Interviewer: The target is a Streptomyces tetratricopeptide repeat protein, or possibly one domain of it: MPLAERALRIDEAAYGPDDPYVSFDLVALATVHADLGDYATAVPLIARALRIREAHYPPDHLYIGYALLFKAQALHALNDPSAGEPARRGADILHRQLGRTHPKTEDAFALADRLRG

The starting binder is a nanobody: QVQLQESGGGLVQAGGSLRLSCAVSGSLDDNYLLGWYRQAPGKQREFVASIYGQTNTNYRDSVKGRFTISRDNAKNTVYLQMNSLKPEDTAVYYCNAIRESWMPDSGPDIYWGQGTQVTVSS

The two are predicted to dock like this:
């Protein structure tokens, strides 16, 4: 936890708060919170990472898909019914980037199917 | 494991050109975001360019139009073509590779090369 927070602060100062490199620090910090079951803290960190990536990458970039799926999983853990949309969008991105039969794509569609409704 | 080795640095006159190469150990796959950063003495490391896939590129504003990042997956290599070089481009240039997975079981994997010196004289 403290190392991930320190890395984020250092990189924000070095690169600016909206640099693509900062989005990786945000995901790393969100991962630590999610591992501790703190999905309420993880969601805003993932959402910020997603905004940074959407500003710098095309909309079908694999790391946008990864952030969407992480966000969906975190929202689902909070019983938030809005989880379905990011899951579907993320799964569609993985399908385009990795192909239909890729294990990550299959896992993403399984998640999206569970979160439909 | 990924290892990165930069080459192609050197001394060049202002207005000149250099092409940096970054040899990647192992296969480059679609999951890697590849890039170049630079660090001048006494300064923080700064973003220069990145590439995802064959054509999805991003550049620091101060190098746009002068620098071009590209990749050759058959040669397992990333390139930075640097044209119209200025003394303020003088730095150690680092190649970098980032890989992330979507399950929240680990953070992103980040790999750095050892760097190659670029010196632009006036």
């Amino acid at each position: 936890m403290p190392l991930a927070e320190r890395a984020l602060r250092i990189d924000e100062a070095a690169y600016g708060p909206d640099d693509p490199y900062v989005s990786f620090d945000l995901v790393a910090l969100a991962t630590v919170h999610a591992d501790l079951g703190d999905y309420a803290t993880a969601v805003p960190l993932i959402a910020r990472a997603l905004r940074i990536r959407e500003a710098h990458y095309p909309p079908d970039h694999l790391y946008i898909g990864y952030a969407l799926l992480f966000k969906a999983q975190a929202l689902h853990a909070l019983n938030d019914p809005s989880a379905g949309e990011p899951a579907r969008r993320g799964a569609d991105i993985l399908h385009r980037q990795l192909g239909r039969t890729h294990p990550k794509t299959e896992d993403a569609f399984a998640l999206a199917d569970r979160l439909r409704g | 494991q990924v290892q990165l080795q930069e080459s192609g640095g050197g001394l060049v006159q202002a207005g000149g050109s250099l092409r940096l190469s970054c040899a990647v150990s192992g296969s480059l796959d679609d999951n890697y975001l590849l890039g170049w950063y630079r660090q001048a003495p006494g300064k923080q490391r700064e973003f220069v360019a990145s590439i995802y896939g064959q054509t999805n590129t991003n550049y620091r504003d101060s190098v746009k139009g002068r620098f071009t990042i590209s990749r050759d997956n058959a040669k397992n290599t990333v390139y930075l073509q640097m044209n119209s070089l200025k003394p303020e481009d003088t730095a150690v240039y680092y190649c970098n590779a980032i890989r992330e997975s979507w399950m929240p079981d680990s953070g992103p994997d980040i790999y750095w090369g050892q760097g190659t010196q670029v010196t632009v004289s006036s």

Where does it sit?

Designer: On a largely helical surface that includes target Phe24, Tyr63 and Tyr66, mainly through its CDR3 loop. Numbering is sequential along each chain, with no antibody scheme. All structures and binding effects here are computed, not measured in a laboratory.

Interviewer: Take I98V with W102F, in CDR3. Ile98 touches target Phe24, and Trp102 meets target Tyr66, Leu69, Lys104, Asp107 and Leu111. Does this variant lose affinity?

Designer: No, it gains a great deal of predicted affinity and becomes the best design so far. Val98 adds target Tyr63. Phe102 trades target Lys104 for Leu94 and Ala108, and its backbone hydrogen-bonds to Gln73. Smaller hydrophobic side chains may seat the loop better, though neither edit can be credited alone.

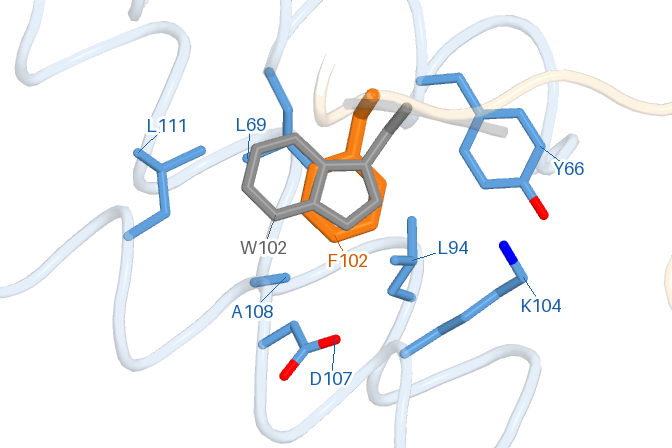
W102F near target Tyr66, Leu69 and Leu111, with the old side chain gray, the new one orange and target residues blue. Throughout, dashed lines are the polar contacts of just the one model drawn; only those that persist from model to model count as bonds in the text.

Interviewer: On that design, CDR3's Ile110 lies against target Phe24. How does I110T alter the interaction?

Designer: The predicted interaction is greatly diminished, so the edit is dropped. Thr110 leaves Phe24 and only grazes target Tyr21. Losing hydrophobic cover for the ring may be the cost here.

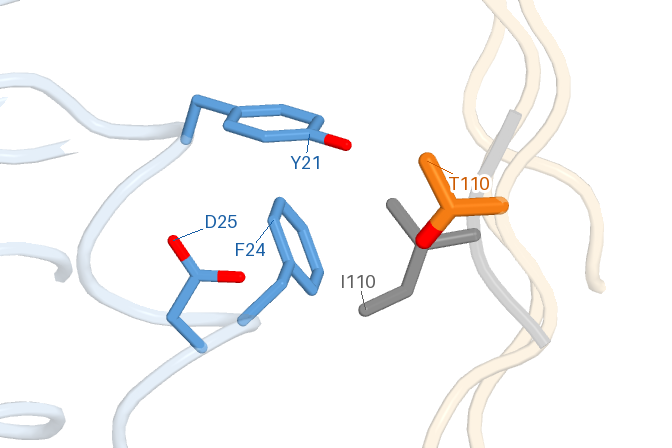
I110T near target Tyr21 and Phe24.

Interviewer: Now N56A with E100Y. CDR2's Asn56 hydrogen-bonds to target Gln97 and touches Leu98. CDR3's Glu100 contacts target Val27 and Tyr66 and forms a salt bridge with Arg53. Which way does binding move?

Designer: Steeply downward in the prediction, and neither edit stays. Ala56 merely touches Gln97, and Tyr100 keeps only Tyr66. The hydrogen bonds and salt bridge vanish together, so either loss could be responsible.

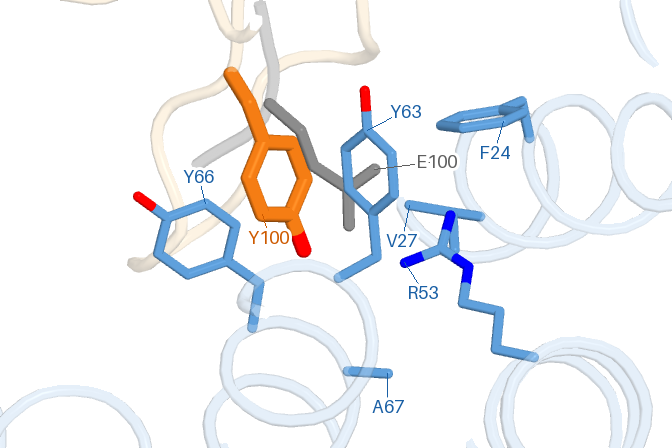
E100Y near target Val27, Arg53 and Tyr66.

Interviewer: CDR2's Tyr52 rests against target Leu62, Leu98 and Lys104, near Asn56 and its bonds to Gln97. Verdict on Y52W with N56Q?

Designer: Predicted to be highly detrimental, so both are discarded. The variant has no reliable placement on the target. Two larger side chains might crowd this patch, but that is a guess.

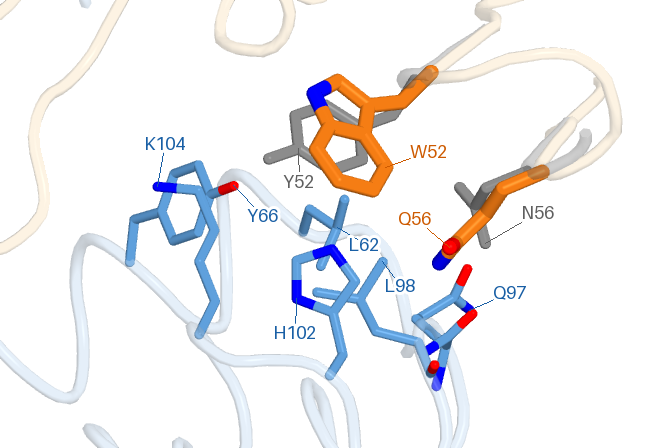
Y52W and N56Q laid onto the earlier pose, near target Leu62, Gln97 and Leu98.

Interviewer: CDR1's Leu33 touches target His61, Leu62 and Tyr63. Does L33T lose affinity?

Designer: No, predicted affinity rises, making this the best design so far. Thr33 keeps only Tyr63, but binder Gln44 gains a hydrogen bond to target Asp18's backbone, and binder Glu100's backbone gains one to target Lys104. The shorter side chain perhaps lets the whole nanobody settle better.

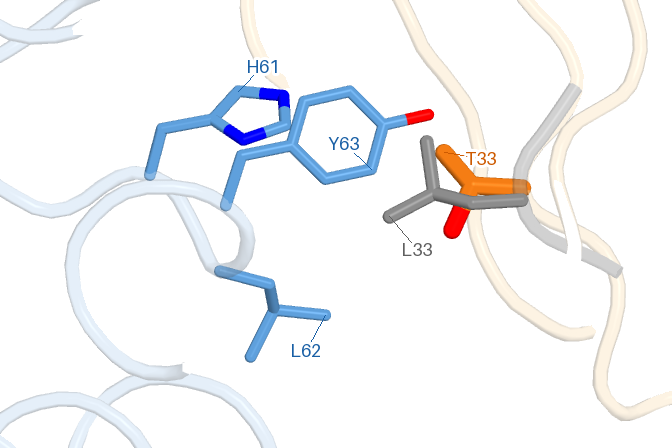
L33T near target His61, Leu62 and Tyr63.

Interviewer: With Thr33 carried forward, consider N56I with S101G. Asn56 bonds to target Gln97, while CDR3's Ser101 has no stable contact. What happens to the interaction?

Designer: It is predicted to be essentially unaltered, and the edits are left out. Ile56 lies against target Gln97 and Leu98, and Gly101 brushes Tyr66 and Lys104. Nonpolar contact may compensate for the lost hydrogen bonds.

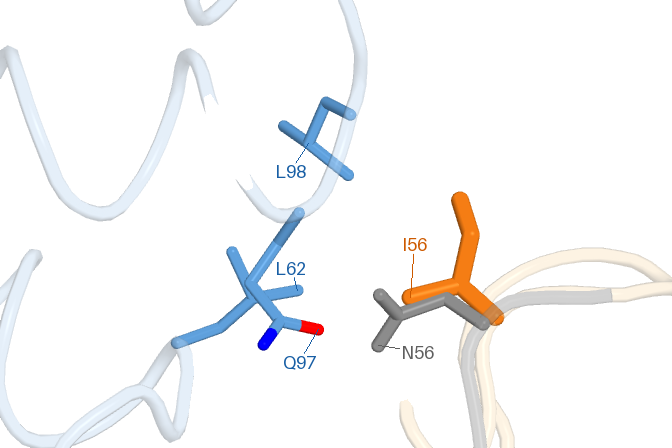
N56I near target Gln97 and Leu98.

Interviewer: CDR3's Met103 just reaches target Gln73. Which direction does binding take with M103W?

Designer: It stays flat in the model, so Met103 remains. Trp103 spreads over target Ala34, Tyr39, Phe70 and Gln73, hydrogen-bonding to Asp35 and, through its backbone, Gln73. Why all that brings no gain is unclear.

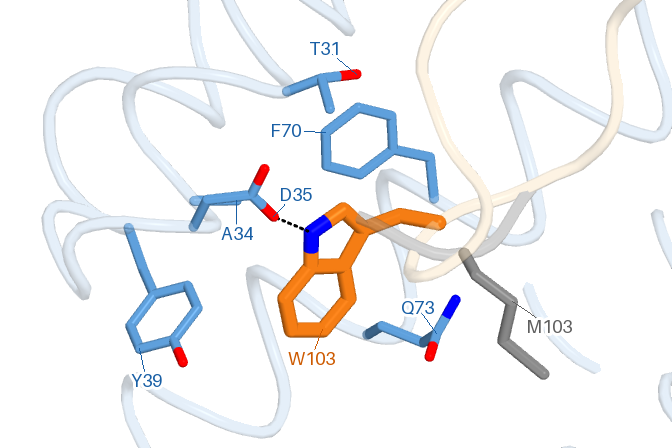
M103W near target Asp35, Phe70 and Gln73.

Interviewer: Thr33 touches target Tyr63, and Glu100 pairs with target Arg53 beside Val27 and Tyr66. Your verdict on T33L with E100L?

Designer: Detrimental, as predicted, and neither is kept. Leu33 regains its earlier contacts, while Leu100 meets target Leu62, Tyr63 and Tyr66 but cannot form the salt bridge. That may hurt, although undoing L33T could account for the decline too.

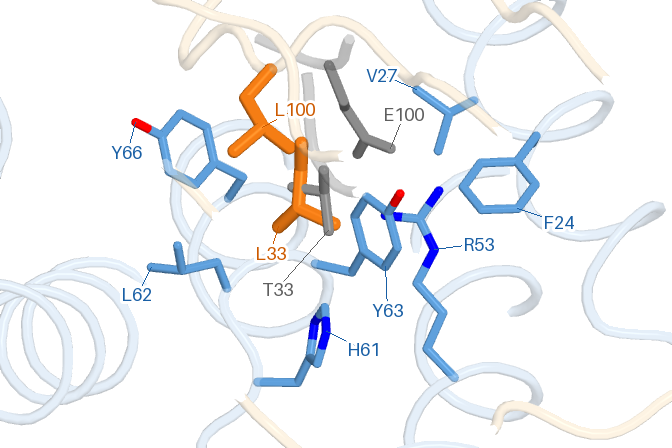
E100L and T33L near target Arg53, Leu62 and Tyr63.

Interviewer: Tyr52 now contacts target Leu62, Leu98, His102 and Lys104. Is affinity lost with Y52P?

Designer: Yes, predicted affinity falls, and tyrosine stays. Pro52 only skims target Leu62, Gln97 and Leu98. It probably cannot span the patch as the aromatic ring does, and may constrain CDR2's backbone.

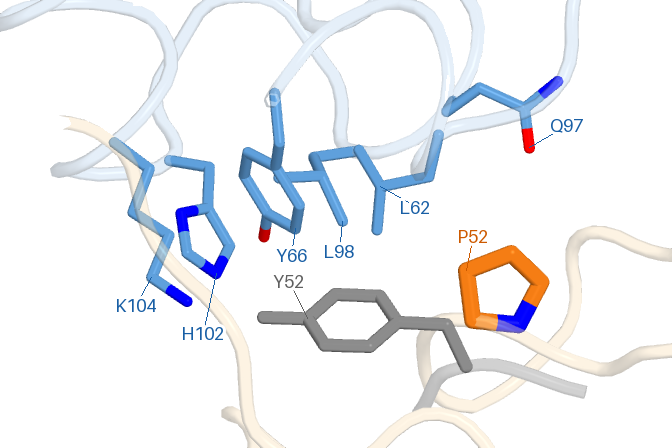
Y52P near target Leu62, Leu98 and His102.

Interviewer: CDR3's Pro108 sits against target Val27 and Ala28. How does P108V affect the interaction?

Designer: The modelled interaction is about the same, so proline remains. Val108 keeps Val27 and loses Ala28. Either compact, nonpolar side chain seems adequate.

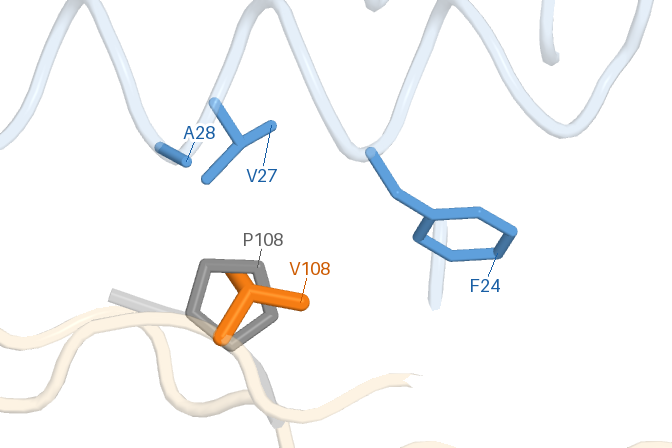
P108V near target Val27 and Ala28.

Interviewer: Combine S101G with I110T. Ser101 lacks a steady partner, and Ile110 covers target Phe24. Where does binding go?

Designer: Nowhere much, by prediction, and neither edit is adopted. Gly101 grazes target Tyr66 and Lys104. This time Thr110 holds on to Phe24, which may explain the tolerance, though both Gly101 and Thr33 differ from its earlier setting.

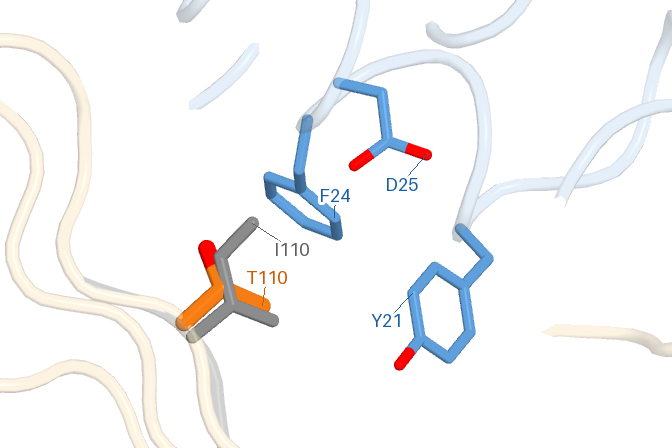
I110T near target Phe24 and Asp25.

Interviewer: Back to Thr33, against target Tyr63. Verdict on T33R?

Designer: Strongly detrimental in the prediction, so threonine stays. No dependable pose emerges. With threonine also beating leucine, the likely reading is that this spot favors a small side chain over a long, charged one.

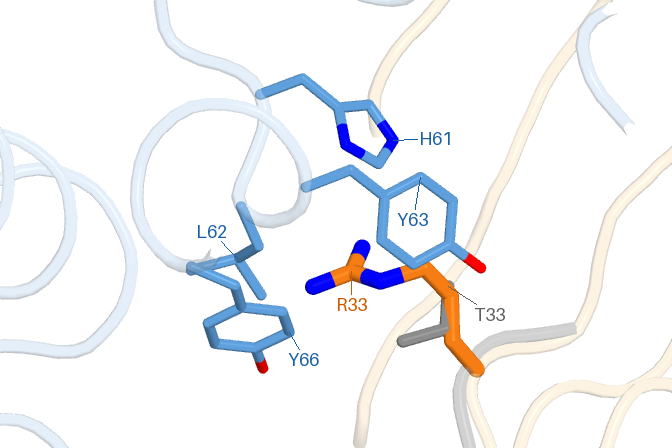
T33R laid onto the earlier pose, near target His61, Leu62 and Tyr63.

Interviewer: What about I110T alone on the Thr33 design, again replacing the isoleucine at target Phe24? Does it lose affinity?

Designer: No, predicted affinity is preserved, though without a gain the edit is not kept. Thr110 still touches Phe24, so Gly101 is unnecessary for that. The same edit is costly with Leu33, suggesting that Thr33 makes the pose more forgiving.

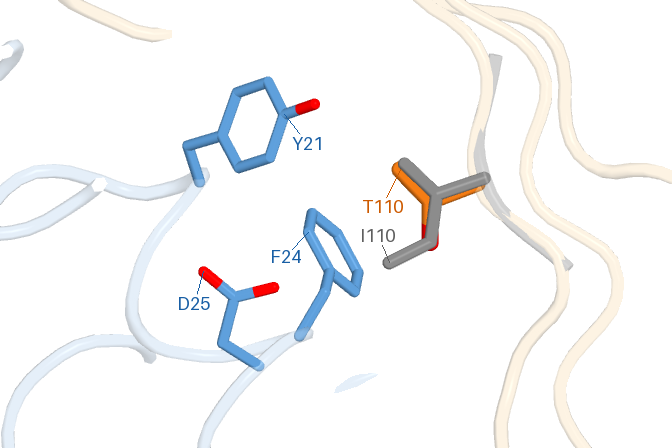
I110T near target Tyr21, Phe24 and Asp25.

Interviewer: CDR1's Asn31 brushes target Lys104, and CDR2's Tyr59 brushes target Pro58. How do N31D and Y59F change the interaction?

Designer: They leave the predicted interaction much as it is, and are set aside. Asp31 forms a salt bridge with Lys104, while Phe59 remains marginal. Binder Gln44 loses its bond to target Asp18, which might offset any benefit.

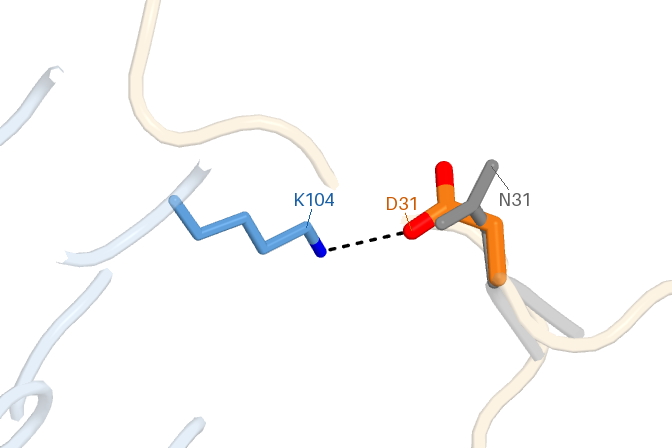
N31D beside target Lys104.

Interviewer: Now Y59F with P104Q. Tyr59 hardly reaches target Pro58, and CDR3's Pro104 rests on target Phe70. Which way does binding move?

Designer: Computed binding stays level, so neither carries forward. Phe59 still skims Pro58, and Gln104 has no lasting contact. The proline's contact with Phe70 appears dispensable.

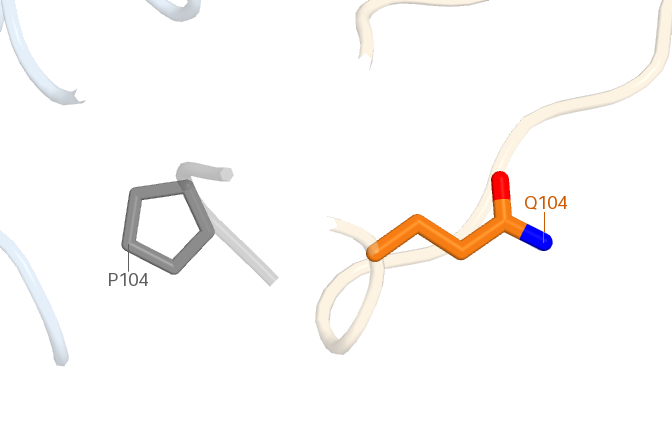
P104Q with the old binder laid onto the new pose, and no target residue close enough to draw.

Interviewer: Met103 grazes target Gln73, and Pro108 meets target Val27 and Ala28. Verdict on M103S with P108V?

Designer: Predicted neutral, and not retained. Ser103 also grazes Gln73, and Val108 keeps Val27. Since serine, methionine and tryptophan fare alike, size at 103 seems to matter little.

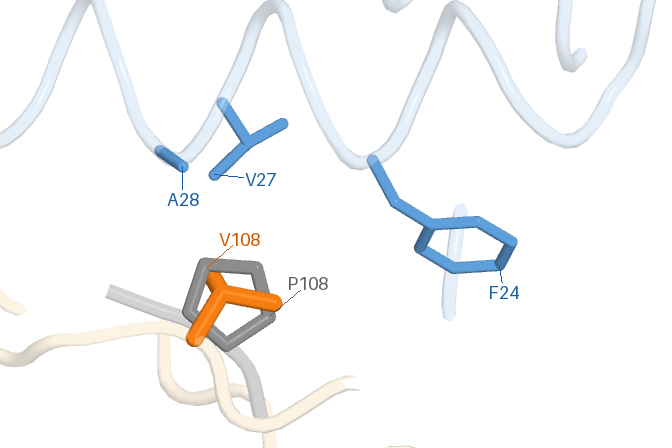
P108V near target Phe24, Val27 and Ala28.

Interviewer: N56I alone replaces the residue that hydrogen-bonds to target Gln97 and touches Leu98. Does that cost affinity?

Designer: No, modelled affinity holds about even, and Asn56 stays. Ile56 contacts only Leu98, so those hydrogen bonds look nonessential here. That points toward Glu100 in the N56A and E100Y decline, without proving it.

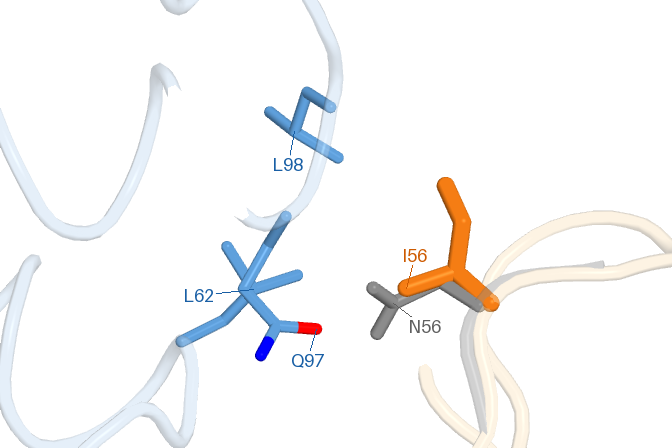
N56I near target Leu62, Gln97 and Leu98.

Interviewer: And N31D alone, where Asn31 lightly touches target Lys104? What does it do to the interaction?

Designer: The prediction is essentially unaltered, so it is left out. The salt bridge forms again, while binder Asn56 loses target Leu98. A charge pair that is exposed to water often adds little, which may apply here.

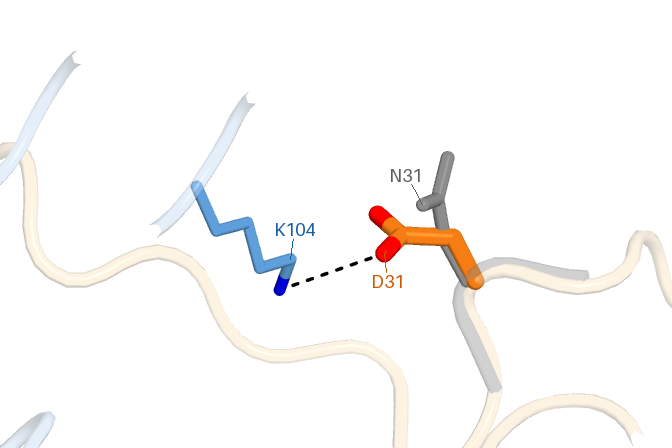
N31D with target Lys104.

Interviewer: Asn96, at the base of CDR3, just brushes target Phe24. Where does binding go with N96D?

Designer: It is expected to stay flat, and asparagine remains. Asp96 grazes target Tyr21 instead. Both residues seem too peripheral to matter much.

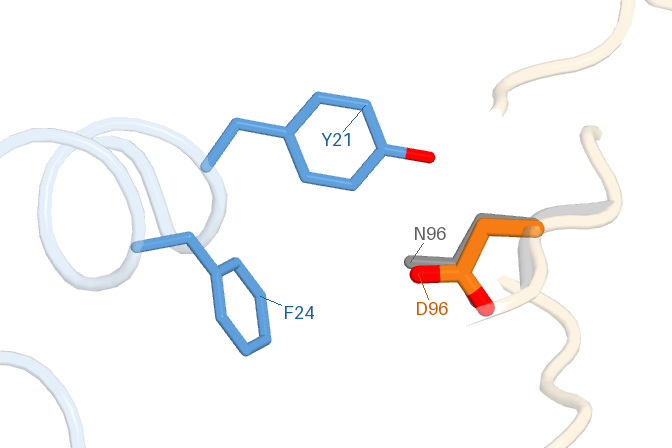
N96D near target Tyr21 and Phe24.

Interviewer: Which design is best overall?

Designer: The one carrying L33T, I98V and W102F, predicted to bind far better than the start, with a confidently modelled interface: QVQLQESGGGLVQAGGSLRLSCAVSGSLDDNYTLGWYRQAPGKQREFVASIYGQTNTNYRDSVKGRFTISRDNAKNTVYLQMNSLKPEDTAVYYCNAVRESFMPDSGPDIYWGQGTQVTVSS

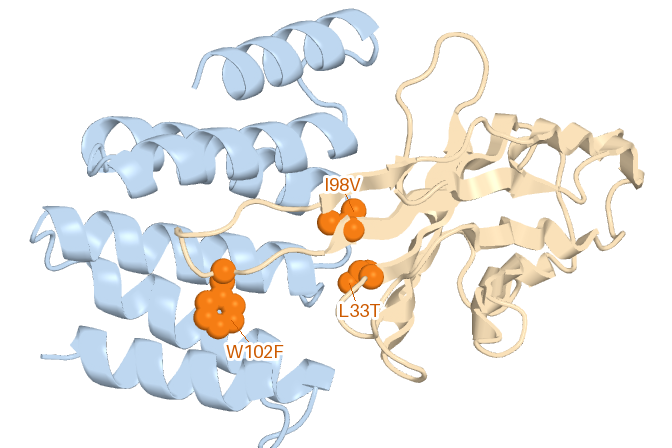
The final complex, with the target pale blue, the binder pale orange and side chains that differ from the start as orange spheres.

Interviewer: So what does this target want from a binder?

Designer: The predictions favor modest hydrophobic side chains in CDR3, taken as a pair: Val98 against target Phe24 and Tyr63, and Phe102 among target Tyr66, Leu69, Leu94 and Leu111. They favor a small Thr33 beside target Tyr63, Tyr52 across target Leu62 and Leu98, and probably an acidic Glu100 facing target Arg53. Isoleucine is the safer choice at binder 110, since threonine's effect depends on context. Binder framework residues Tyr37, Gln44, Arg45 and Phe47 also make contacts, but are untested.

Binder positions 31, 56, 59, 96, 101, 103, 104 and 108 accept some change without predicted gain, even when contacts are added. The predictions argue against arginine at 33, proline at 52, enlarging 52 and 56 together and, less certainly, giving up the charge at 100.